The site on TusA, a sulfur carrier protein from Gammaproteobacteria, poses a mixed chemical problem. A helix presents methionines and alanines among charged side chains, and beside it runs a strand with polar backbone groups. A nanobody has to cover the greasy surface without leaving buried polar groups unpaired.

The target sequence: MRGNLAAESGKFAGDDLRQLPENSPMKSEHTLDARGLLCPEPVMMLHAAVRKVAPGEVLQMLATDPSTQRDVPKFCQFLGYELVDHREEESEFVYWIRKAEA

The starting nanobody: EVQLVESGGGVVQPGGSLRLSCAASGFTVNTFSMYWYRQAAGIERELIASIYSDGGIIYVDSVKGRFTISRDNSENTMYLQMNSLRAEDTGLYYCTALDDSNPRHISPSGLYWGQGTLVTVSS

The two are predicted to dock like this:
């Protein structure tokens, strides 16, 4: 089951997104799903999500906006976080981001 | 049903002040991360201030020292106090909320926008 949302000025419908690989090569306690959203929303959500991540832990982020290929590495560089890995498959992007140690 | 309604916009002279309100329903304002965006004519929406569910606050450089974001749980309302207003602050101001109450899964279905309130700074 898949769902995509676009938000300009209104409510998002609920979604039931496909499960990502259960055997991810990176350990991650947190998932941010920003698929279907366009700039600036994916990075806005990323800023909120990393506040819930403990230092040294990994956040998995899902996206479909190609602008995230530029914006996520910039986010990591600016905050001193590590972009541990990233993948692109069929216009979907996955990023694994490690929060800097305190 | 989550709803966000902005108010408090208006016309003000440079150097003046305004306070914007974002009345929330369907959630308690301190449980979600919330944001102010603005959009000037012909420009994409710009994030200007954030207040996170853990209470952290971030401003963009162009408003630092002039704008203050806050929230009041008893009125279930987020505010933006805007001081020392400039012509470049003119635009449509939007309130946004993100349901980040489950840190293991944050998704687009938890992202909400208001309809905006207009701020015009002109002499």
């Amino acid at each position: 089951m898949r769902g995509n949302l676009a938000a300009e000025s209104g409510k998002f419908a609920g979604d039931d997104l496909r499960q990502l690989p259960e055997n991810s090569p990176m350990k991650s306690e947190h998932t941010l799903d920003a698929r279907g959203l366009l700039c600036p929303e994916p990075v806005m959500m990323l800023h909120a999500a990393v506040r819930k991540v403990a230092p040294g832990e990994v956040l998995q982020m899902l996206a479909t906006d190609p602008s995230t290929q530029r914006d996520v590495p910039k986010f990591c560089q600016f905050l001193g976080y590590e972009l541990v890995d990233h993948r692109e498959e069929e216009s979907e992007f996955v990023y694994w981001i490690r929060k800097a140690e305190a | 049903e989550v709803q966000l309604v902005e108010s408090g916009g208006g016309v003000v002279q440079p150097g003046g002040s305004l306070r914007l309100s974002c009345a929330a329903s369907g959630f308690t304002v301190n449980t979600f991360s919330m944001y102010w965006y603005r959009q000037a004519a012909g420009i994409e929406r710009e994030l200007i201030a954030s207040i996170y569910s853990d209470g952290g606050i971030i401003y963009v450089d162009s408003v630092k020292g002039r704008f203050t974001i806050s929230r009041d749980n008893s009125e279930n309302t987020m505010y933006l106090q805007m001081n020392s207003l400039r012509a470049e602050d003119t635009g449509l101001y939007y309130c946004t909320a993100l349901d980040d109450s489950n840190p293991r899964h944050i998704s687009p279905s938890g992202l909400y926008w208001g309809q905006g309130t207009l701020v015009t700074v002109s002499s």

Every structure and outcome here reflects a model's computed view of the interface, with nothing measured at the bench. Numbering is sequential along each chain, not an antibody scheme.

At the outset, the binder's CDR3 pairs with the backbone of TusA's His30, Thr31 and Asp33, while CDR2 meets the target helix from His47 to Lys52. Every swap is made in the binder, on the best design so far, the parent sequence.

With glutamate in place of Ile58, predicted affinity rises. The isoleucine has no lasting contact, and the glutamate only grazes TusA's His47 and Arg51, so the benefit may be a loose attraction to this basic patch. Glu58 joins the parent sequence.

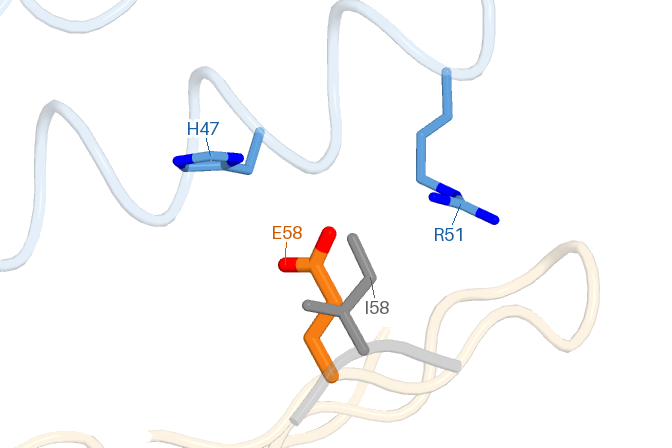
Glutamate (orange) in place of Ile58 (gray), with the target's His47 and Arg51 in blue. In every panel, a dashed line is a polar contact in that particular model; the text counts only contacts that most of the models share.

Leucine in place of Ile106 sends computed binding down. Both isomers hydrogen-bond through their backbone to TusA's Thr31 and Asp33 and rest against its Leu32 and Ala49. The contacts do not explain the difference, and the swap is dropped.

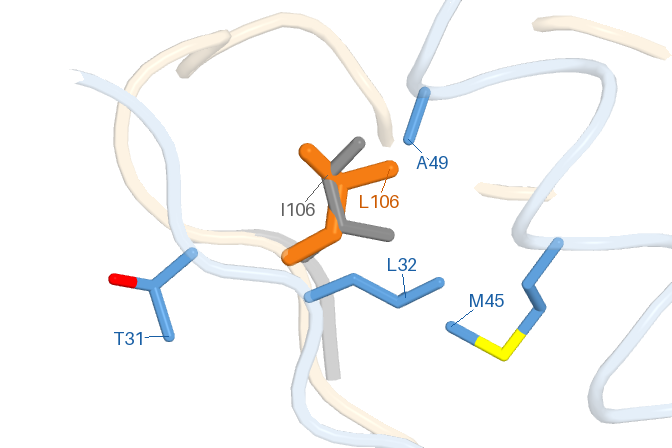
Leucine in place of Ile106, among the target's Thr31, Leu32, Met45 and Ala49.

The next design has tryptophan in place of Tyr52, serine in place of His105 and phenylalanine in place of Leu111, and predicted affinity falls steeply. In the parent sequence, Tyr52 and Leu111 lie against the target helix while His105 brushes the strand. The new design cannot be placed reliably. Larger rings may crowd the helix, but no single swap can be blamed.

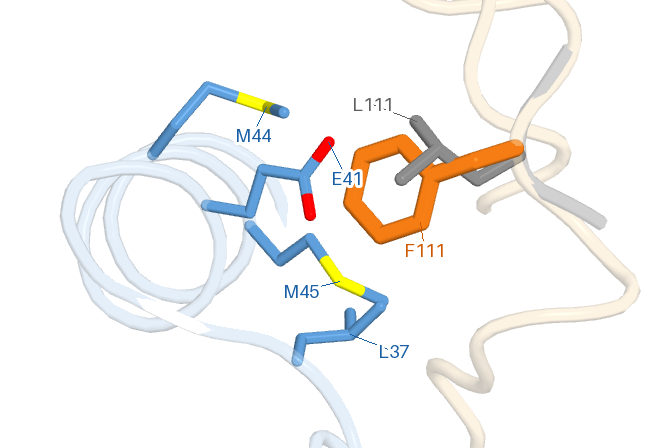
Phenylalanine in place of Leu111, laid onto the earlier pose by the target's Leu37, Glu41, Met44 and Met45.

Given threonine in place of Ile57, tyrosine in place of His105 and leucine in place of Ile106, computed binding goes up. Tyr105 lies across TusA's Thr31 and Asp33, which histidine only skimmed. Leu106 adds the target's Met45, and position 57 stays clear of TusA, while a few CDR3 contacts lapse elsewhere. Since leucine alone was unfavorable, the tyrosine is the likeliest contributor, though this design does not isolate it. All three swaps are carried forward.

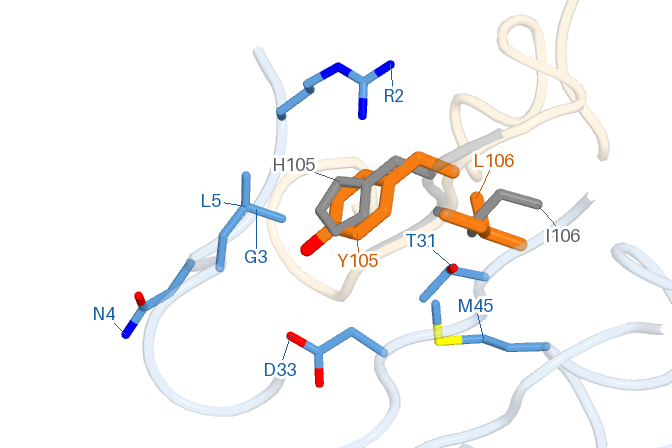
Leucine in place of Ile106 and tyrosine in place of His105, with target residues including Thr31, Asp33 and Met45.

Put phenylalanine in place of Tyr52, and predicted affinity falls. The ring still covers TusA's His47, Ala48 and Arg51, so no lost contact accounts for this. Perhaps the hydroxyl suits such polar surroundings. Tyrosine stays.

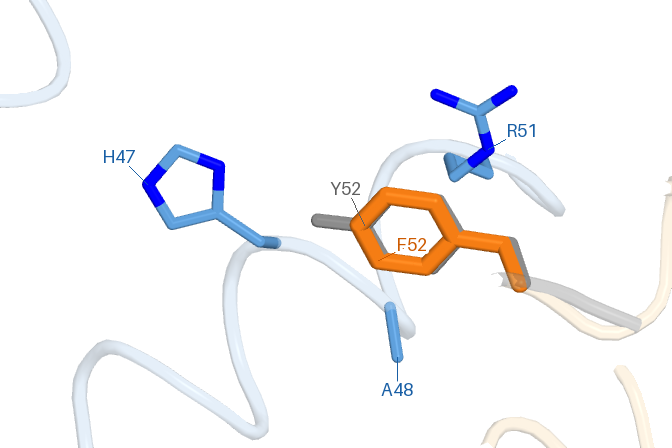
Phenylalanine in place of Tyr52, with the old binder laid onto the new pose by the target's His47, Ala48 and Arg51.

Aspartate in place of Ser109 takes computed binding up. Neither side chain holds a steady contact, although the binder's Trp113 now settles against TusA's Glu41. An effect on loop shape or longer-range electrostatics is plausible but unproven. This design becomes the parent sequence.

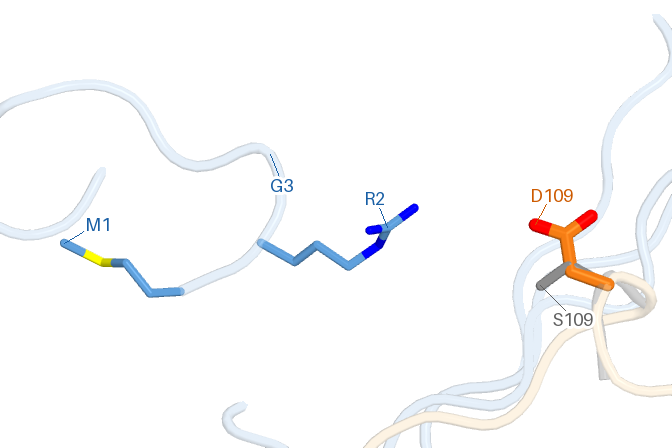
Aspartate in place of Ser109, with the target's Met1, Arg2 and Gly3.

With glutamine in place of Asp100, tyrosine in place of Ser101 and asparagine in place of Pro103, predicted affinity falls sharply. Asp100 and Pro103 had made backbone hydrogen bonds with TusA's Lys52 and His30, respectively, while Ser101 had no regular partner. No dependable pose emerges, perhaps because the loop loses a charge and a rigid residue together. The parent sequence stands.

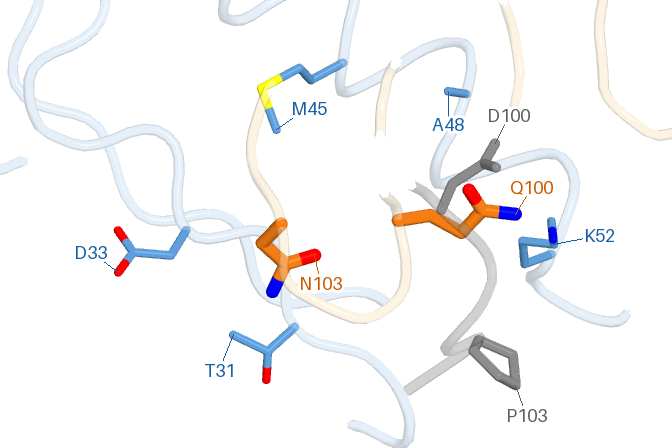
Asparagine in place of Pro103 and glutamine in place of Asp100, laid onto the earlier pose with target residues including Thr31 and Lys52.

Another design combines leucine in place of Arg104, aspartate in place of Tyr105 and isoleucine in place of Leu111, and computed binding goes far down. Ile111 touches more of TusA than leucine did, but the strand pairing frays: backbone bonds to the target's His30 and Thr31 vanish, and Asp105 holds nothing. Repulsion from TusA's Asp33 could contribute, though the swaps cannot be separated. None is kept.

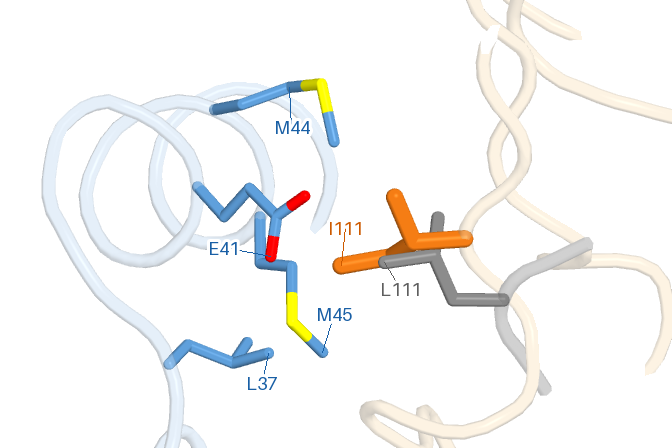
Isoleucine in place of Leu111, beside the target's Leu37, Glu41, Met44 and Met45.

When isoleucine stands in place of Leu98, predicted affinity falls. Either residue meets TusA's Met45, but the target's Met44 trades the binder's Leu47 for its Tyr37. Branching nearer the backbone may nudge this hydrophobic cluster into a poorer fit, and leucine is retained.

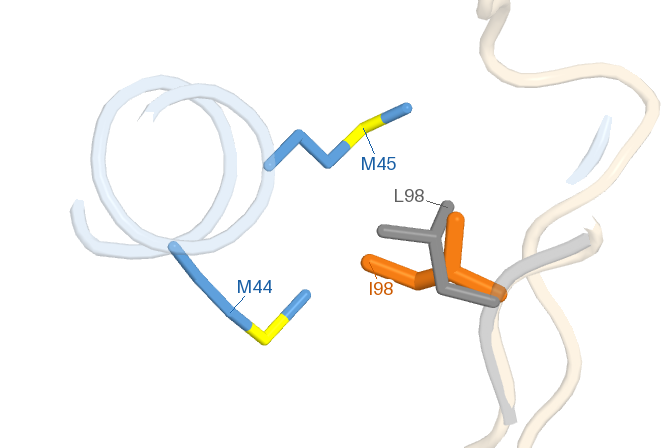
Isoleucine in place of Leu98, with the old binder laid onto the new pose by the target's Met44 and Met45.

Glutamine in place of Asp100, now alone, drives computed binding down heavily. The hydrogen bond and packing with TusA's Lys52 disappear, the binder shifts, and the glutamine merely brushes the target's Phe78. A short acidic residue near that lysine appears to help seat the loop. This rejected swap could by itself explain the earlier triple design that contained it.

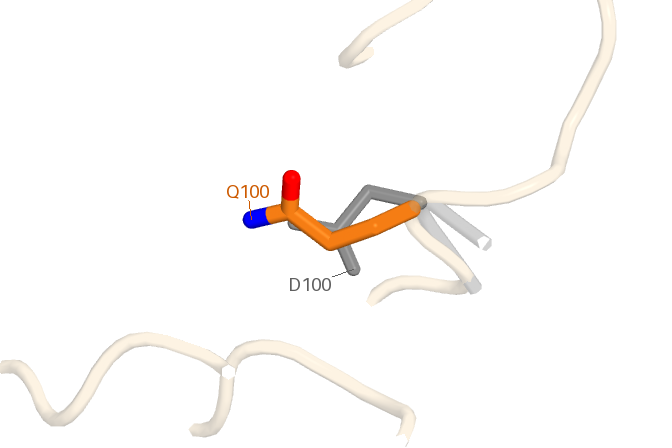
Glutamine in place of Asp100, with the old binder laid onto the new pose and no target residue near enough to draw.

With histidine in place of Tyr105, isoleucine in place of Leu106 and threonine in place of Ser107, predicted affinity falls a long way. In the parent sequence Tyr105 hydrogen-bonds to TusA's Asp33, whereas histidine scarcely reaches the neighboring Thr31. Ile106 gives up the target's Met45, and position 107 keeps its faint contacts. A weaker hold on the strand is a likely cause, and the design is set aside.

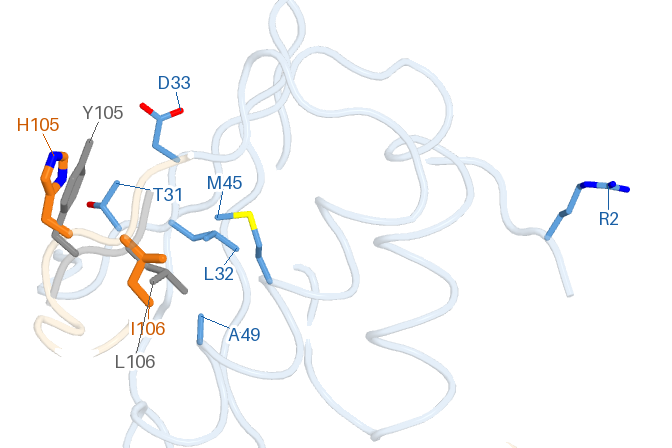
Isoleucine in place of Leu106 and histidine in place of Tyr105, with target residues including Thr31, Asp33 and Met45.

Phenylalanine in place of Leu106 brings computed binding down. The backbone pairing survives, but the ring leaves TusA's Met45 for its Ala48 and Lys52, and the binder's Tyr105 loses its hydrogen bond. The ring seems too bulky to fit without disturbing its neighbor, so leucine remains.

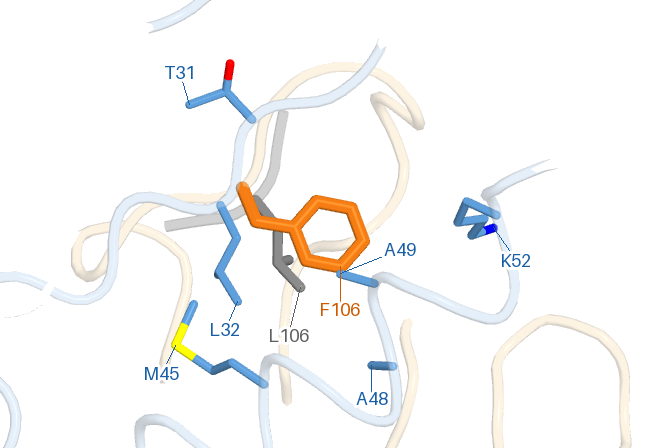
Phenylalanine in place of Leu106, with target residues including Leu32, Met45, Ala48 and Lys52.

For histidine in place of Tyr105 on its own, the fall in predicted affinity is large. Histidine still leans on TusA's Thr31 but loses both packing and hydrogen bonding with its Asp33, and the binder's Leu106 slips off the target's Met45. This isolates the value of the tyrosine, which stays. Its longer, hydroxyl-tipped side chain probably spans the two strand residues better.

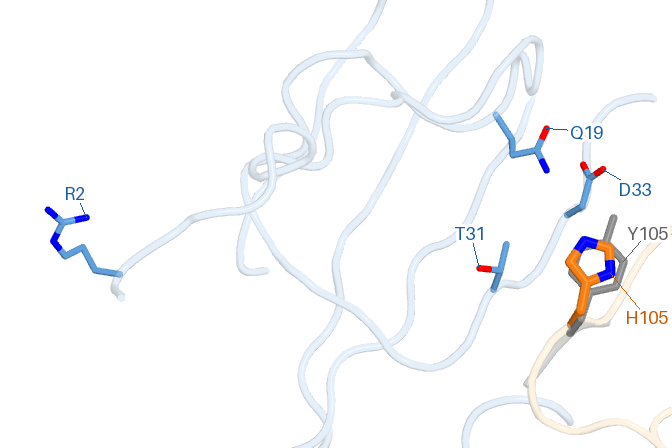
Histidine in place of Tyr105, near the target's Arg2, Gln19, Thr31 and Asp33.

With tyrosine in place of Pro103, computed binding goes down markedly. The backbone bond to TusA's His30 persists, and the ring adds packing against that histidine and the target's Lys52, so the contacts offer no explanation. Proline, which is kept, may matter more for restraining the loop than for anything it touches.

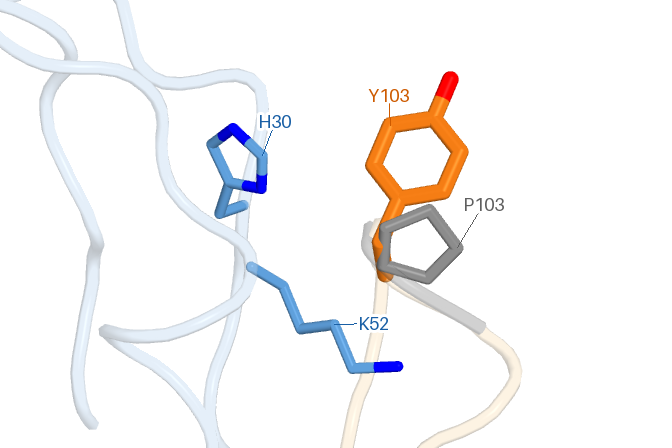
Tyrosine in place of Pro103, beside the target's His30 and Lys52.

Proline in place of Tyr105 makes predicted affinity fall steeply. The tyrosine had engaged TusA's Thr31 and Asp33, and now no trustworthy pose is found. Proline removes that ring and probably distorts a stretch that pairs like a strand. The swap is discarded.

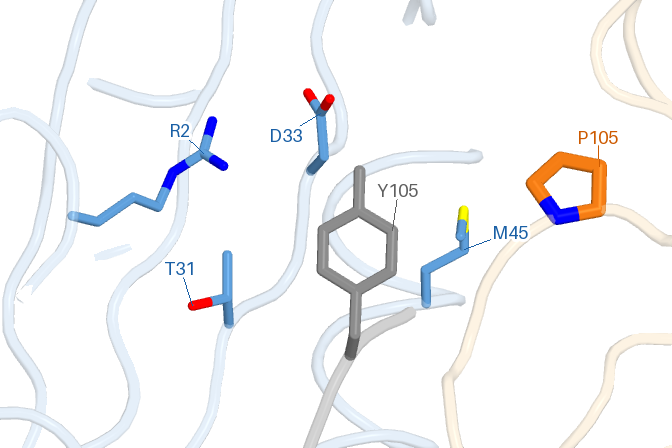
Proline in place of Tyr105, laid onto the earlier pose by the target's Arg2, Thr31, Asp33 and Met45.

A design with isoleucine in place of Glu58, tryptophan in place of Pro103 and threonine in place of Ser107 sees computed binding go far down. Ile58 no longer grazes TusA's Arg51, and Thr107 finds its Phe12. Trp103 lies against the target's His30 and Lys52 without the backbone bond, while the binder's Tyr105 loses its hydrogen bond too. This echoes the other aromatic at 103, although all three swaps may contribute.

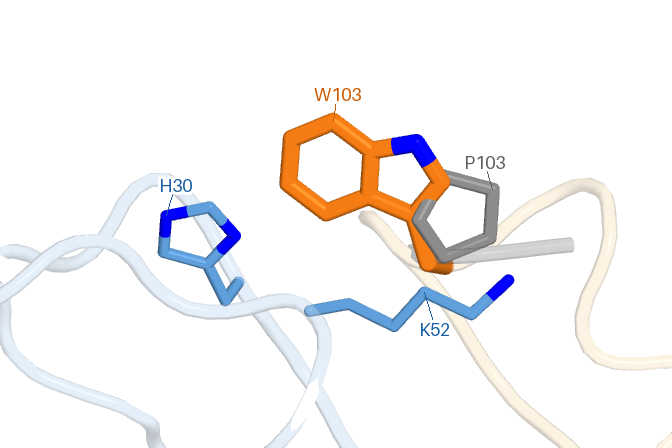
Tryptophan in place of Pro103, beside the target's His30 and Lys52.

The best design overall carries Thr57, Glu58, Tyr105, Leu106 and Asp109. Its interface is confidently modelled, and its predicted affinity is far above that of the start.

Its sequence: EVQLVESGGGVVQPGGSLRLSCAASGFTVNTFSMYWYRQAAGIERELIASIYSDGGTEYVDSVKGRFTISRDNSENTMYLQMNSLRAEDTGLYYCTALDDSNPRYLSPDGLYWGQGTLVTVSS

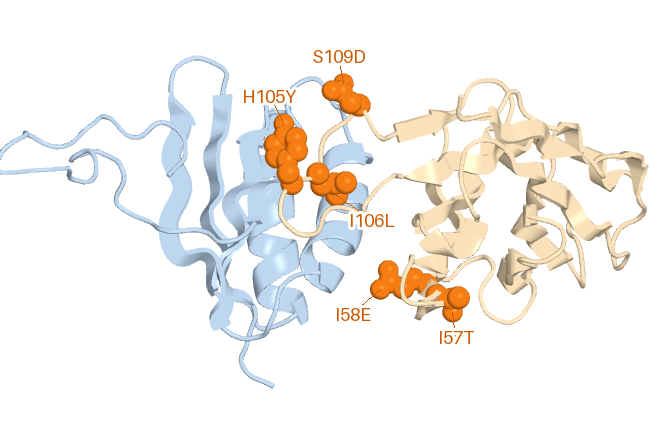
The final complex, with TusA pale blue, the binder pale orange and the side chains that differ from the start as orange spheres.

The predictions favor a CDR3 whose backbone, at positions 103, 104 and 106, pairs with TusA's strand. Along that loop they prefer aspartate at 100 beside the target's Lys52, proline at 103, and tyrosine at 105 over the target's Thr31 and Asp33. Position 106 suits an aliphatic residue, though leucine is never shown to beat isoleucine on its own. Against the helix they favor tyrosine at binder position 52 and leucine at 98, with Leu111 also covering the methionine patch, and acidic residues help at the peripheral positions 58 and 109. They disfavor glutamine at 100, aromatics at 103 or 106, and histidine or proline at 105. Extra side-chain contact is a poor guide here, especially when it comes at the cost of hydrogen bonds to the strand.